User: The target is acyl-[acyl-carrier-protein]--UDP-N-acetylglucosamine O-acyltransferase from a Pseudomonadota bacterium.

Target sequence: MGNDNWIMAYVHIAHDCQVGNNTIFANNTTLGGHVEVGDNVIFGGFSGAHQFCKIGAHSFLGMYSGVARDLPPYVIVMGQPAEPRGINPLGFKKKRFLKGSNKEH

Starting minibinder: QHPLFEDEDESPEERFVLAFLQELFDIIEQLKSKGDPDDPTARRNINYALNLLEAVLENYGFDSAEFKAFKKRLKKLKKQ

A model of the two together, with the target as the first chain:
């Protein structure tokens, strides 16, 4: 288990998992065995990962989302089964053209 | 493609973003309520989540009242 991780109640991290730094595990998150979690991953409540999955850094798993395959870094998954729904924008330049809006930021 | 003739008040993309913002706010509130504000771990995790929240709000520019309400919530939350 790396440093600066926040683990809420009822989190289960099975055997042989490798967890990076600065992660957040909301309530009732469950990892199968041999799961690898990158830095700055956020697990929403009741989310989880199947054994042997690799969760890329800066990814987010939405509430109730269970993943059964590796996630690349900076991916937002939501739903059950978990589906990629977006990209963590912390990996981008802030400003870009806003869809369907005025010049508001 | 065929217009939806106002079947929905918001696009699927906006629904996803609003849901994500709500989940992230809930996580931040839990971190703030359970964490020691002087604990470096609590501060780092809260700050990362706040930065993510801000980046999402800046990356999208929906006009809905709900979206604008999240912008106000963020400003208030950052002053705490």
């Amino acid at each position: 288990m790396g440093n600066d991780n926040w683990i809420m109640a009822y989190v289960h991290i099975a055997h042989d998992c490798q967890v990076g730094n600065n992660t957040i595990f909301a309530n009732n998150t469950t990892l199968g065995g041999h799961v690898e979690v990158g830095d700055n991953v956020i697990f929403g409540g009741f989310s989880g990962a199947h054994q042997f999955c690799k969760i890329g850094a800066h990814s987010f798993l939405g509430m109730y989302s269970g993943v059964a395959r590796d996630l690349p870094p900076y991916v937002i998954v939501m739903g059950q089964p978990a589906e990629p729904r977006g990209i963590n924008p912390l990996g981008f330049k802030k400003k870009r053209f806003l869809k369907g809006s005025n010049k508001e930021h | 493609q065929h217009p939806l003739f106002e079947d929905e008040d918001e696009s699927p993309e906006e629904r996803f973003v609003l849901a994500f913002l709500q989940e992230l706010f809930d996580i931040i509130e839990q971190l703030k309520s359970k964490g020691d504000p002087d604990d470096p771990t609590a501060r780092r995790n809260i700050n990362y989540a706040l930065n993510l929240l801000e980046a999402v709000l800046e990356n999208y520019g929906f006009d809905s009242a709900e979206f604008k309400a999240f912008k106000k919530r963020l400003k208030k939350l950052k002053k705490q």

Reply: All structures and binding effects here are model predictions, so experiments could show something different.

User: Is F20→Y + I27→K + A42→P an upgrade over the starting binder?

Reply: No, it's a large predicted downgrade, with no reliable bound structure. In the binder's second helix, F20 lies against the target's F60, I76 and M78, and I27 against F60. A42, in the third helix, meets the target's W6. A hydroxyl or charge may suit these greasy surfaces poorly, and proline can distort a helix, but the three effects can't be separated.

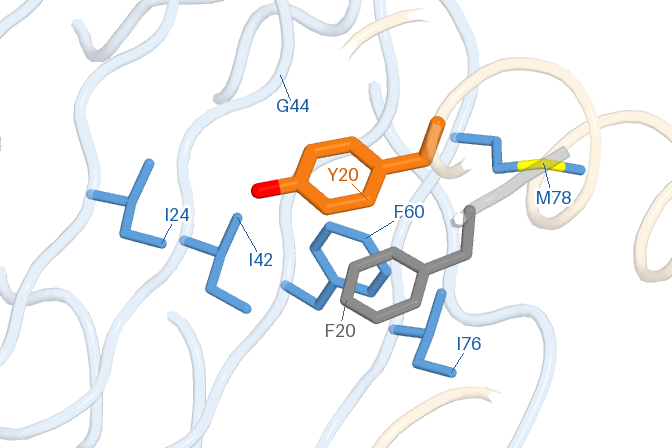
F20→Y near the target's F60, I76 and M78, with the old side chain gray, the new one orange and target residues blue. Dashes in these pictures mark polar contacts in a single prediction; the discussion ignores those that don't recur across predictions.

User: Is the T41→I variant worth synthesizing, going by predicted affinity?

Reply: No, it is predicted to bind worse. T41, early in the third helix, hydrogen-bonds to the target's D4. Isoleucine still touches D4 but has no hydroxyl to offer, which likely explains the loss.

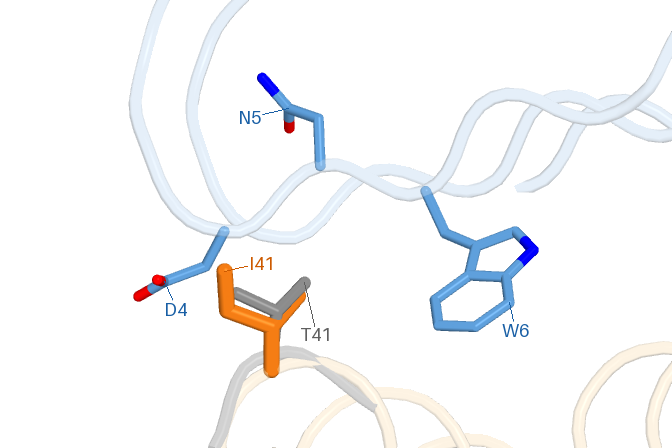
T41→I beside the target's D4, N5 and W6.

User: What does E58→R do to the strength of the complex?

Reply: Nothing notable is predicted. Neither side chain at this third-helix position keeps steady contact with the target. A hydrogen bond from the binder's Q30 to the target's N27 disappears without evident cost, and the starting binder remains the working design.

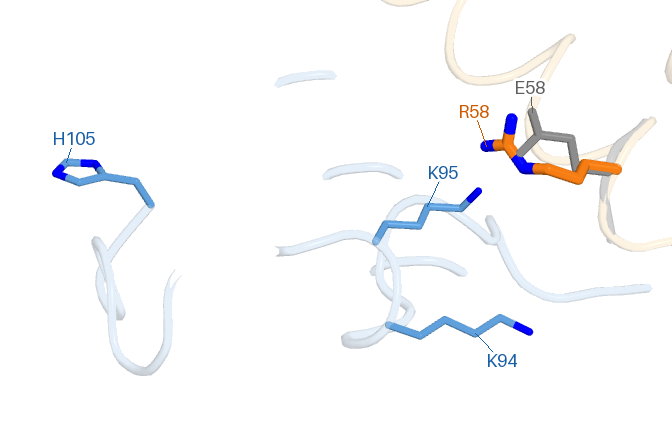
E58→R with the target's K94, K95 and H105.

User: Does N45→L damage the interface?

Reply: No, it is predicted to benefit binding. In the third helix, N45 hydrogen-bonds to the backbone of the target's D4 and touches I24. Leucine gives up that bond but nestles among the target's W6, N22 and I24, while the binder's I27 also reaches I24. Nonpolar packing appears to be worth more here than the bond. This becomes the working design.

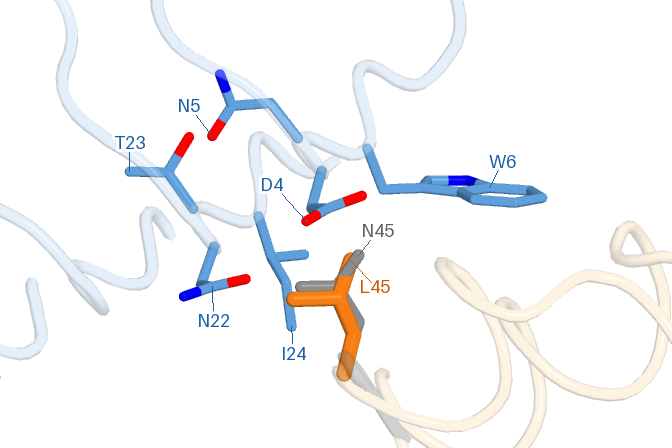
N45→L among the target's D4, W6, N22 and I24.

User: Where does F20→Y + E23→P + L31→K land relative to the working design?

Reply: Far below it, with no dependable binding pose predicted. All three changes sit in the second helix. F20 covers the target's F60, I76 and M78, E23 hydrogen-bonds to its M63 backbone, and L31 rests on its W6, M8 and I24. A mid-helix proline or added polarity at the nonpolar contacts could each be responsible.

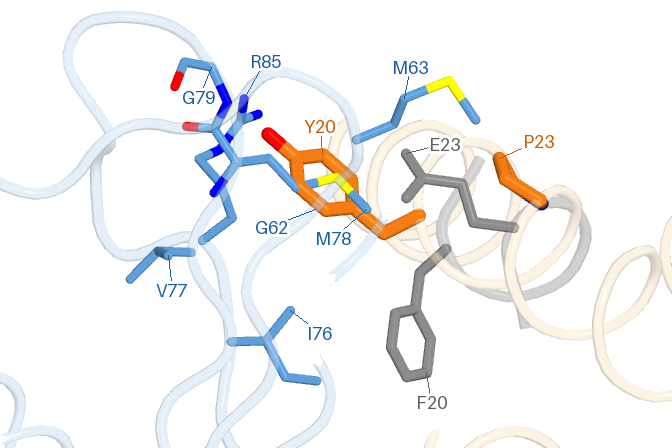
F20→Y + E23→P, laid onto the earlier design's pose, near the target's G62, M63, I76 and M78.

User: In what direction, if any, would L4→D move binding?

Reply: It is expected to stay put. This first-helix position makes no lasting contact with the target as either leucine or aspartate, so the working design keeps L4.

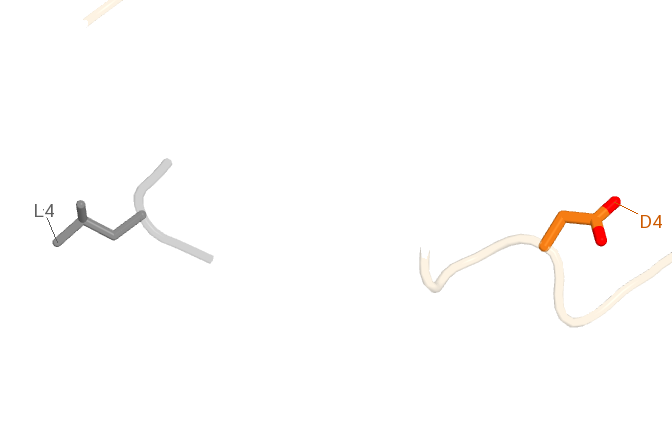
L4→D, with the old binder laid onto the new pose and no target residue close enough to draw.

User: Is L45→Y an upgrade over the working design?

Reply: No, it's a steep predicted downgrade, and the binder has no convincing placement. Leucine fits against the target's W6, N22 and I24, and tyrosine's long, rigid ring may be too bulky for that space.

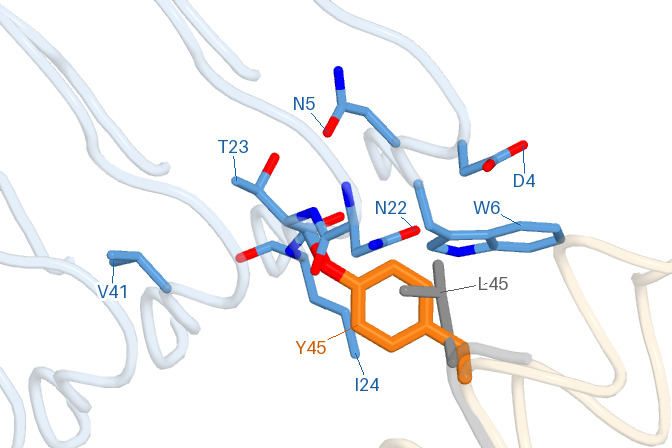
L45→Y among the target's W6, N22 and I24.

User: Would F16→Y + L45→E + E58→D be worth making if my goal is higher predicted affinity?

Reply: No, it is expected to bind much worse, and no trustworthy pose emerges. The binder's F16, in the second helix, lies across the target's I76, M78, R85 and G86, while E58 only grazes the target's K93. Putting a charge into L45's largely nonpolar site near the target's acidic D4 is a plausible cause, though this variant doesn't isolate it.

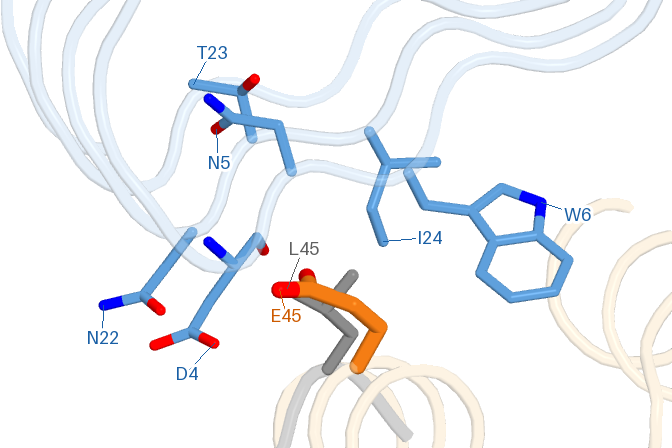
L45→E near the target's D4, W6, N22 and I24.

User: How does N51→D affect the strength of the complex?

Reply: The predicted strength hardly changes. N51, in the third helix, brushes the target's L90. Aspartate sits more fully against it, but a carboxylate presumably gains little from a leucine. The working design keeps N51.

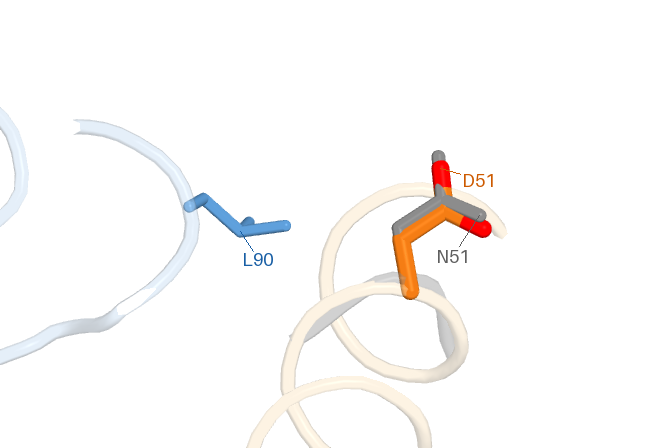
N51→D beside the target's L90.

User: Can you tell me whether F16→D + E23→W + G35→M harms the interface?

Reply: Yes, binding is predicted to suffer badly, and the modelled complex is unreliable. Aspartate replaces the ring lying on the target's I76 and M78. Tryptophan adds bulk where E23 meets the target's G62 and M63. Methionine replaces a loop glycine that skims the target's W6 and may help the binder turn. Any of these could contribute.

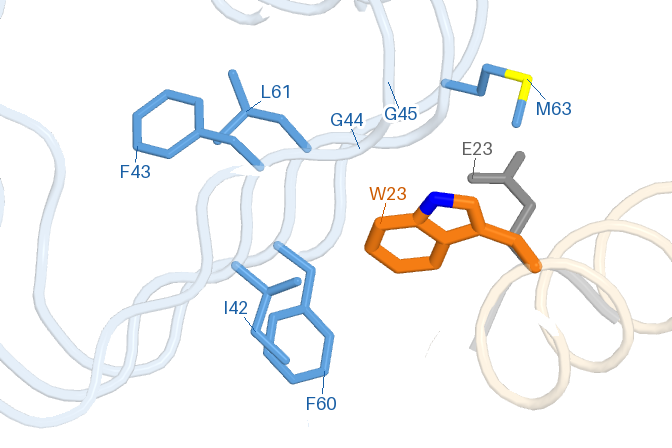
E23→W near the target's G44, F60 and M63.

User: Where does Y48→M fall relative to the working design?

Reply: Far below it in predicted binding. Y48, in the third helix, contacts the target's N40, I42, H58 and L90 and hydrogen-bonds to H58 and N88. Methionine keeps N40 and I42 and adds I24, but loses L90 and the bonds to H58 and N88. The binder's L45 picks up the target's N5, apparently too little to replace tyrosine's ring and hydroxyl.

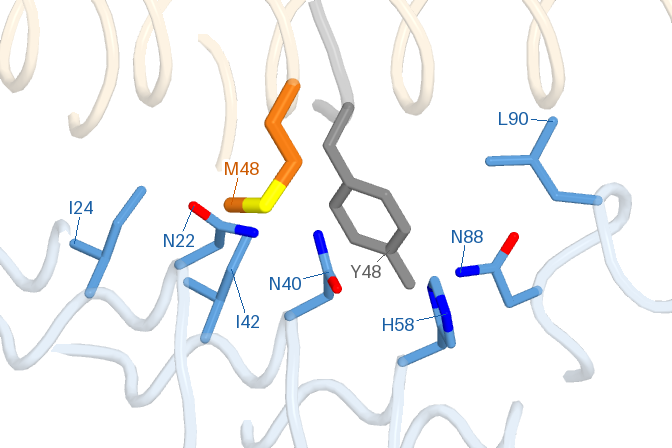
Y48→M among the target's N40, I42, H58, N88 and L90.

User: Which way, if any, would V56→S move binding?

Reply: Upward, according to the prediction. V56, late in the third helix, rests on the target's P89, which serine only grazes. Meanwhile, the binder's Y60 gains a hydrogen bond to the backbone of the target's I87. The smaller side chain may let this end of the helix settle differently. The working design now carries N45→L + V56→S.

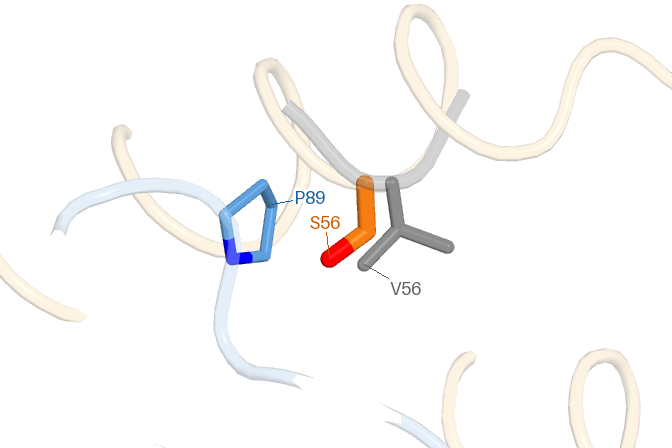
V56→S beside the target's P89.

User: Is L45→H an upgrade?

Reply: No, it's a predicted downgrade. Histidine hydrogen-bonds to the backbone of the target's D4 and T23 and touches D4, N5, W6 and I24. However, leucine's contact with the target's N22 goes, and the binder's I27 leaves the target's I24. As with asparagine, backbone bonds seem a poor substitute for leucine's nonpolar fit.

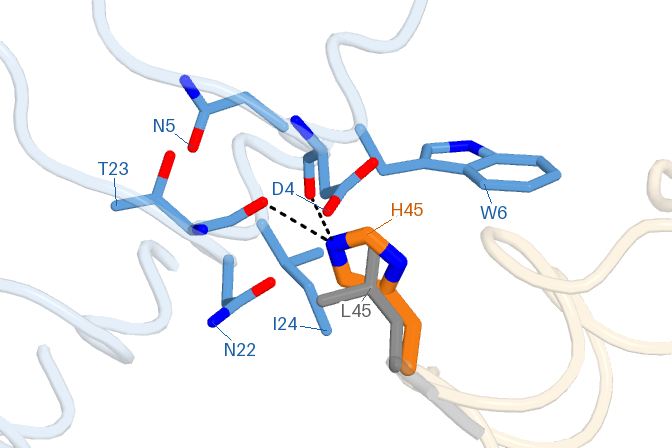
L45→H among the target's D4, W6, T23 and I24.

User: Is E23→Y + L45→V + E58→R worth synthesizing?

Reply: No, it is predicted to bind far worse, with no credible bound arrangement. Tyrosine may crowd the spot where E23 meets the target's F60, G62 and M63, and valine may be too short to fill leucine's place by the target's W6 and I24. E58→R made little difference alone, so suspicion falls on the other two.

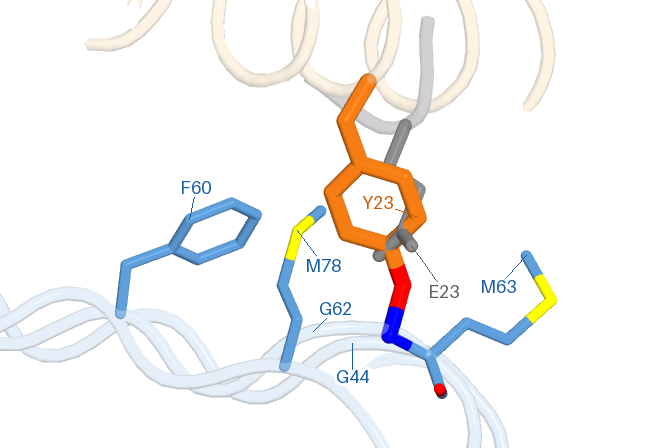
E23→Y near the target's F60, G62 and M63.

User: With S56 in place, what does Y48→M do to the complex?

Reply: It is predicted to weaken it here too. Methionine touches the target's N22, I24, N40 and I42 but again forfeits the bonds to H58 and N88. The binder's L31 gains the target's I24, L52 trades the target's L90 for P89, and Y60 loses its bond to the target's I87. The working design keeps Y48.

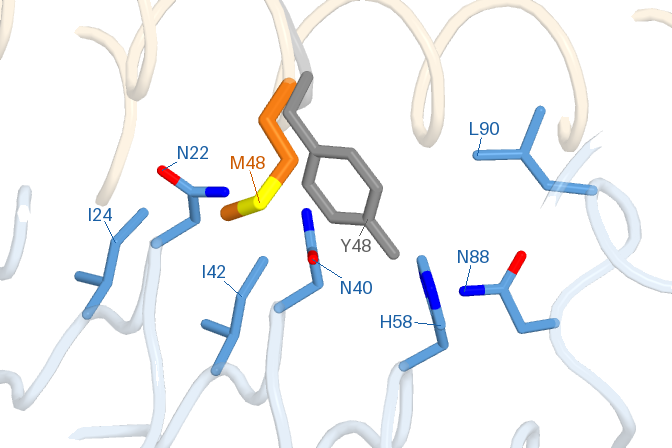
Y48→M with the target's N22, I24, H58 and N88.

User: Does E23→Q + L31→I + K34→E damage the interface?

Reply: No, it is expected to benefit binding, and it becomes the working design. All three changes lie in the second helix. Q23 drops the contact with the target's F60 but keeps G62 and the M63 backbone bond. I31 keeps the target's W6 and exchanges M8 for I24. Where K34 only skimmed W6, E34 hydrogen-bonds to it and lies against W6 and M8. The binder's T41 also gains contact with W6, and R44 with the target's D4. A carboxylate suits tryptophan's ring NH, but no single change can be credited.

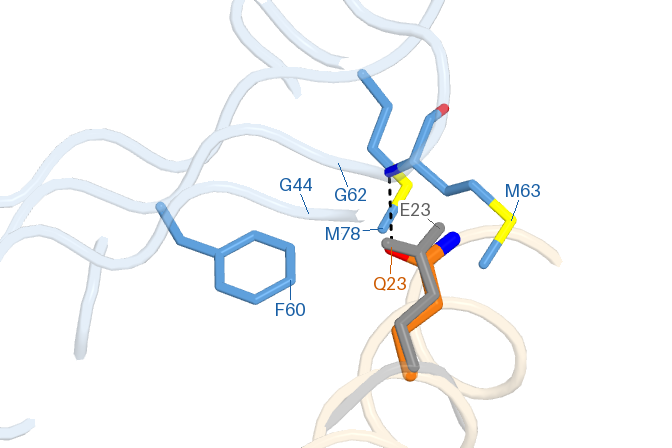
E23→Q near the target's F60, G62 and M63.

User: Which design is best overall, and what does this target want from a binder?

Reply: The best carries E23→Q + L31→I + K34→E + N45→L + V56→S. It has a confidently modelled interface and is predicted to bind far better than the start.

Final sequence: QHPLFEDEDESPEERFVLAFLQQLFDIIEQIKSEGDPDDPTARRLINYALNLLEASLENYGFDSAEFKAFKKRLKKLKKQ

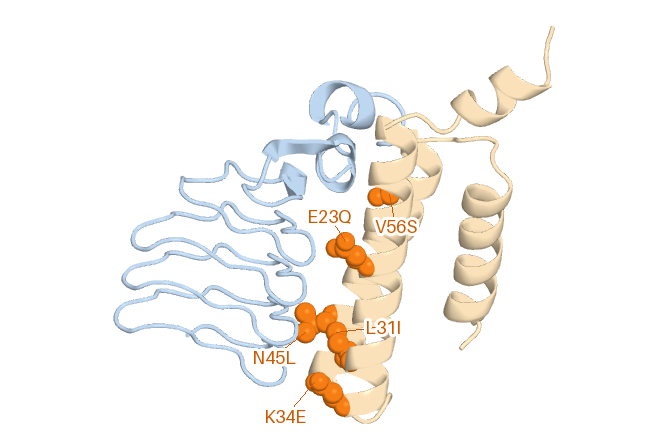
The final complex, with the target pale blue, the binder pale orange and side chains that differ from the start as orange spheres.

The predictions favor an interface carried by the binder's second and third helices. The clearest preferences are leucine at 45, against the target's W6, N22 and I24, and tyrosine at 48, bonding to the target's H58 and N88. Threonine at 41 is favored for its bond to the target's D4, which also forms a salt bridge with the binder's R44. Serine beats valine at 56, although the accompanying Y60 bond is absent from the final model.

The binder's F16 and F20 cover the target's nonpolar patch around I76 and M78 and look worth keeping, though they were only changed alongside other residues. Q23, I31 and E34 are favored as a set, supplying a bond to the target's M63 backbone, packing on its W6 and I24, and a bond to W6.

The predictions argue against polar or bulky side chains at binder position 45, methionine at 48 and isoleucine at 41. Combined changes also cast doubt on helix prolines, large rings at 23 and charges at nonpolar contacts. The substitutions made singly at binder positions 4, 51 and 58 leave predicted binding about the same.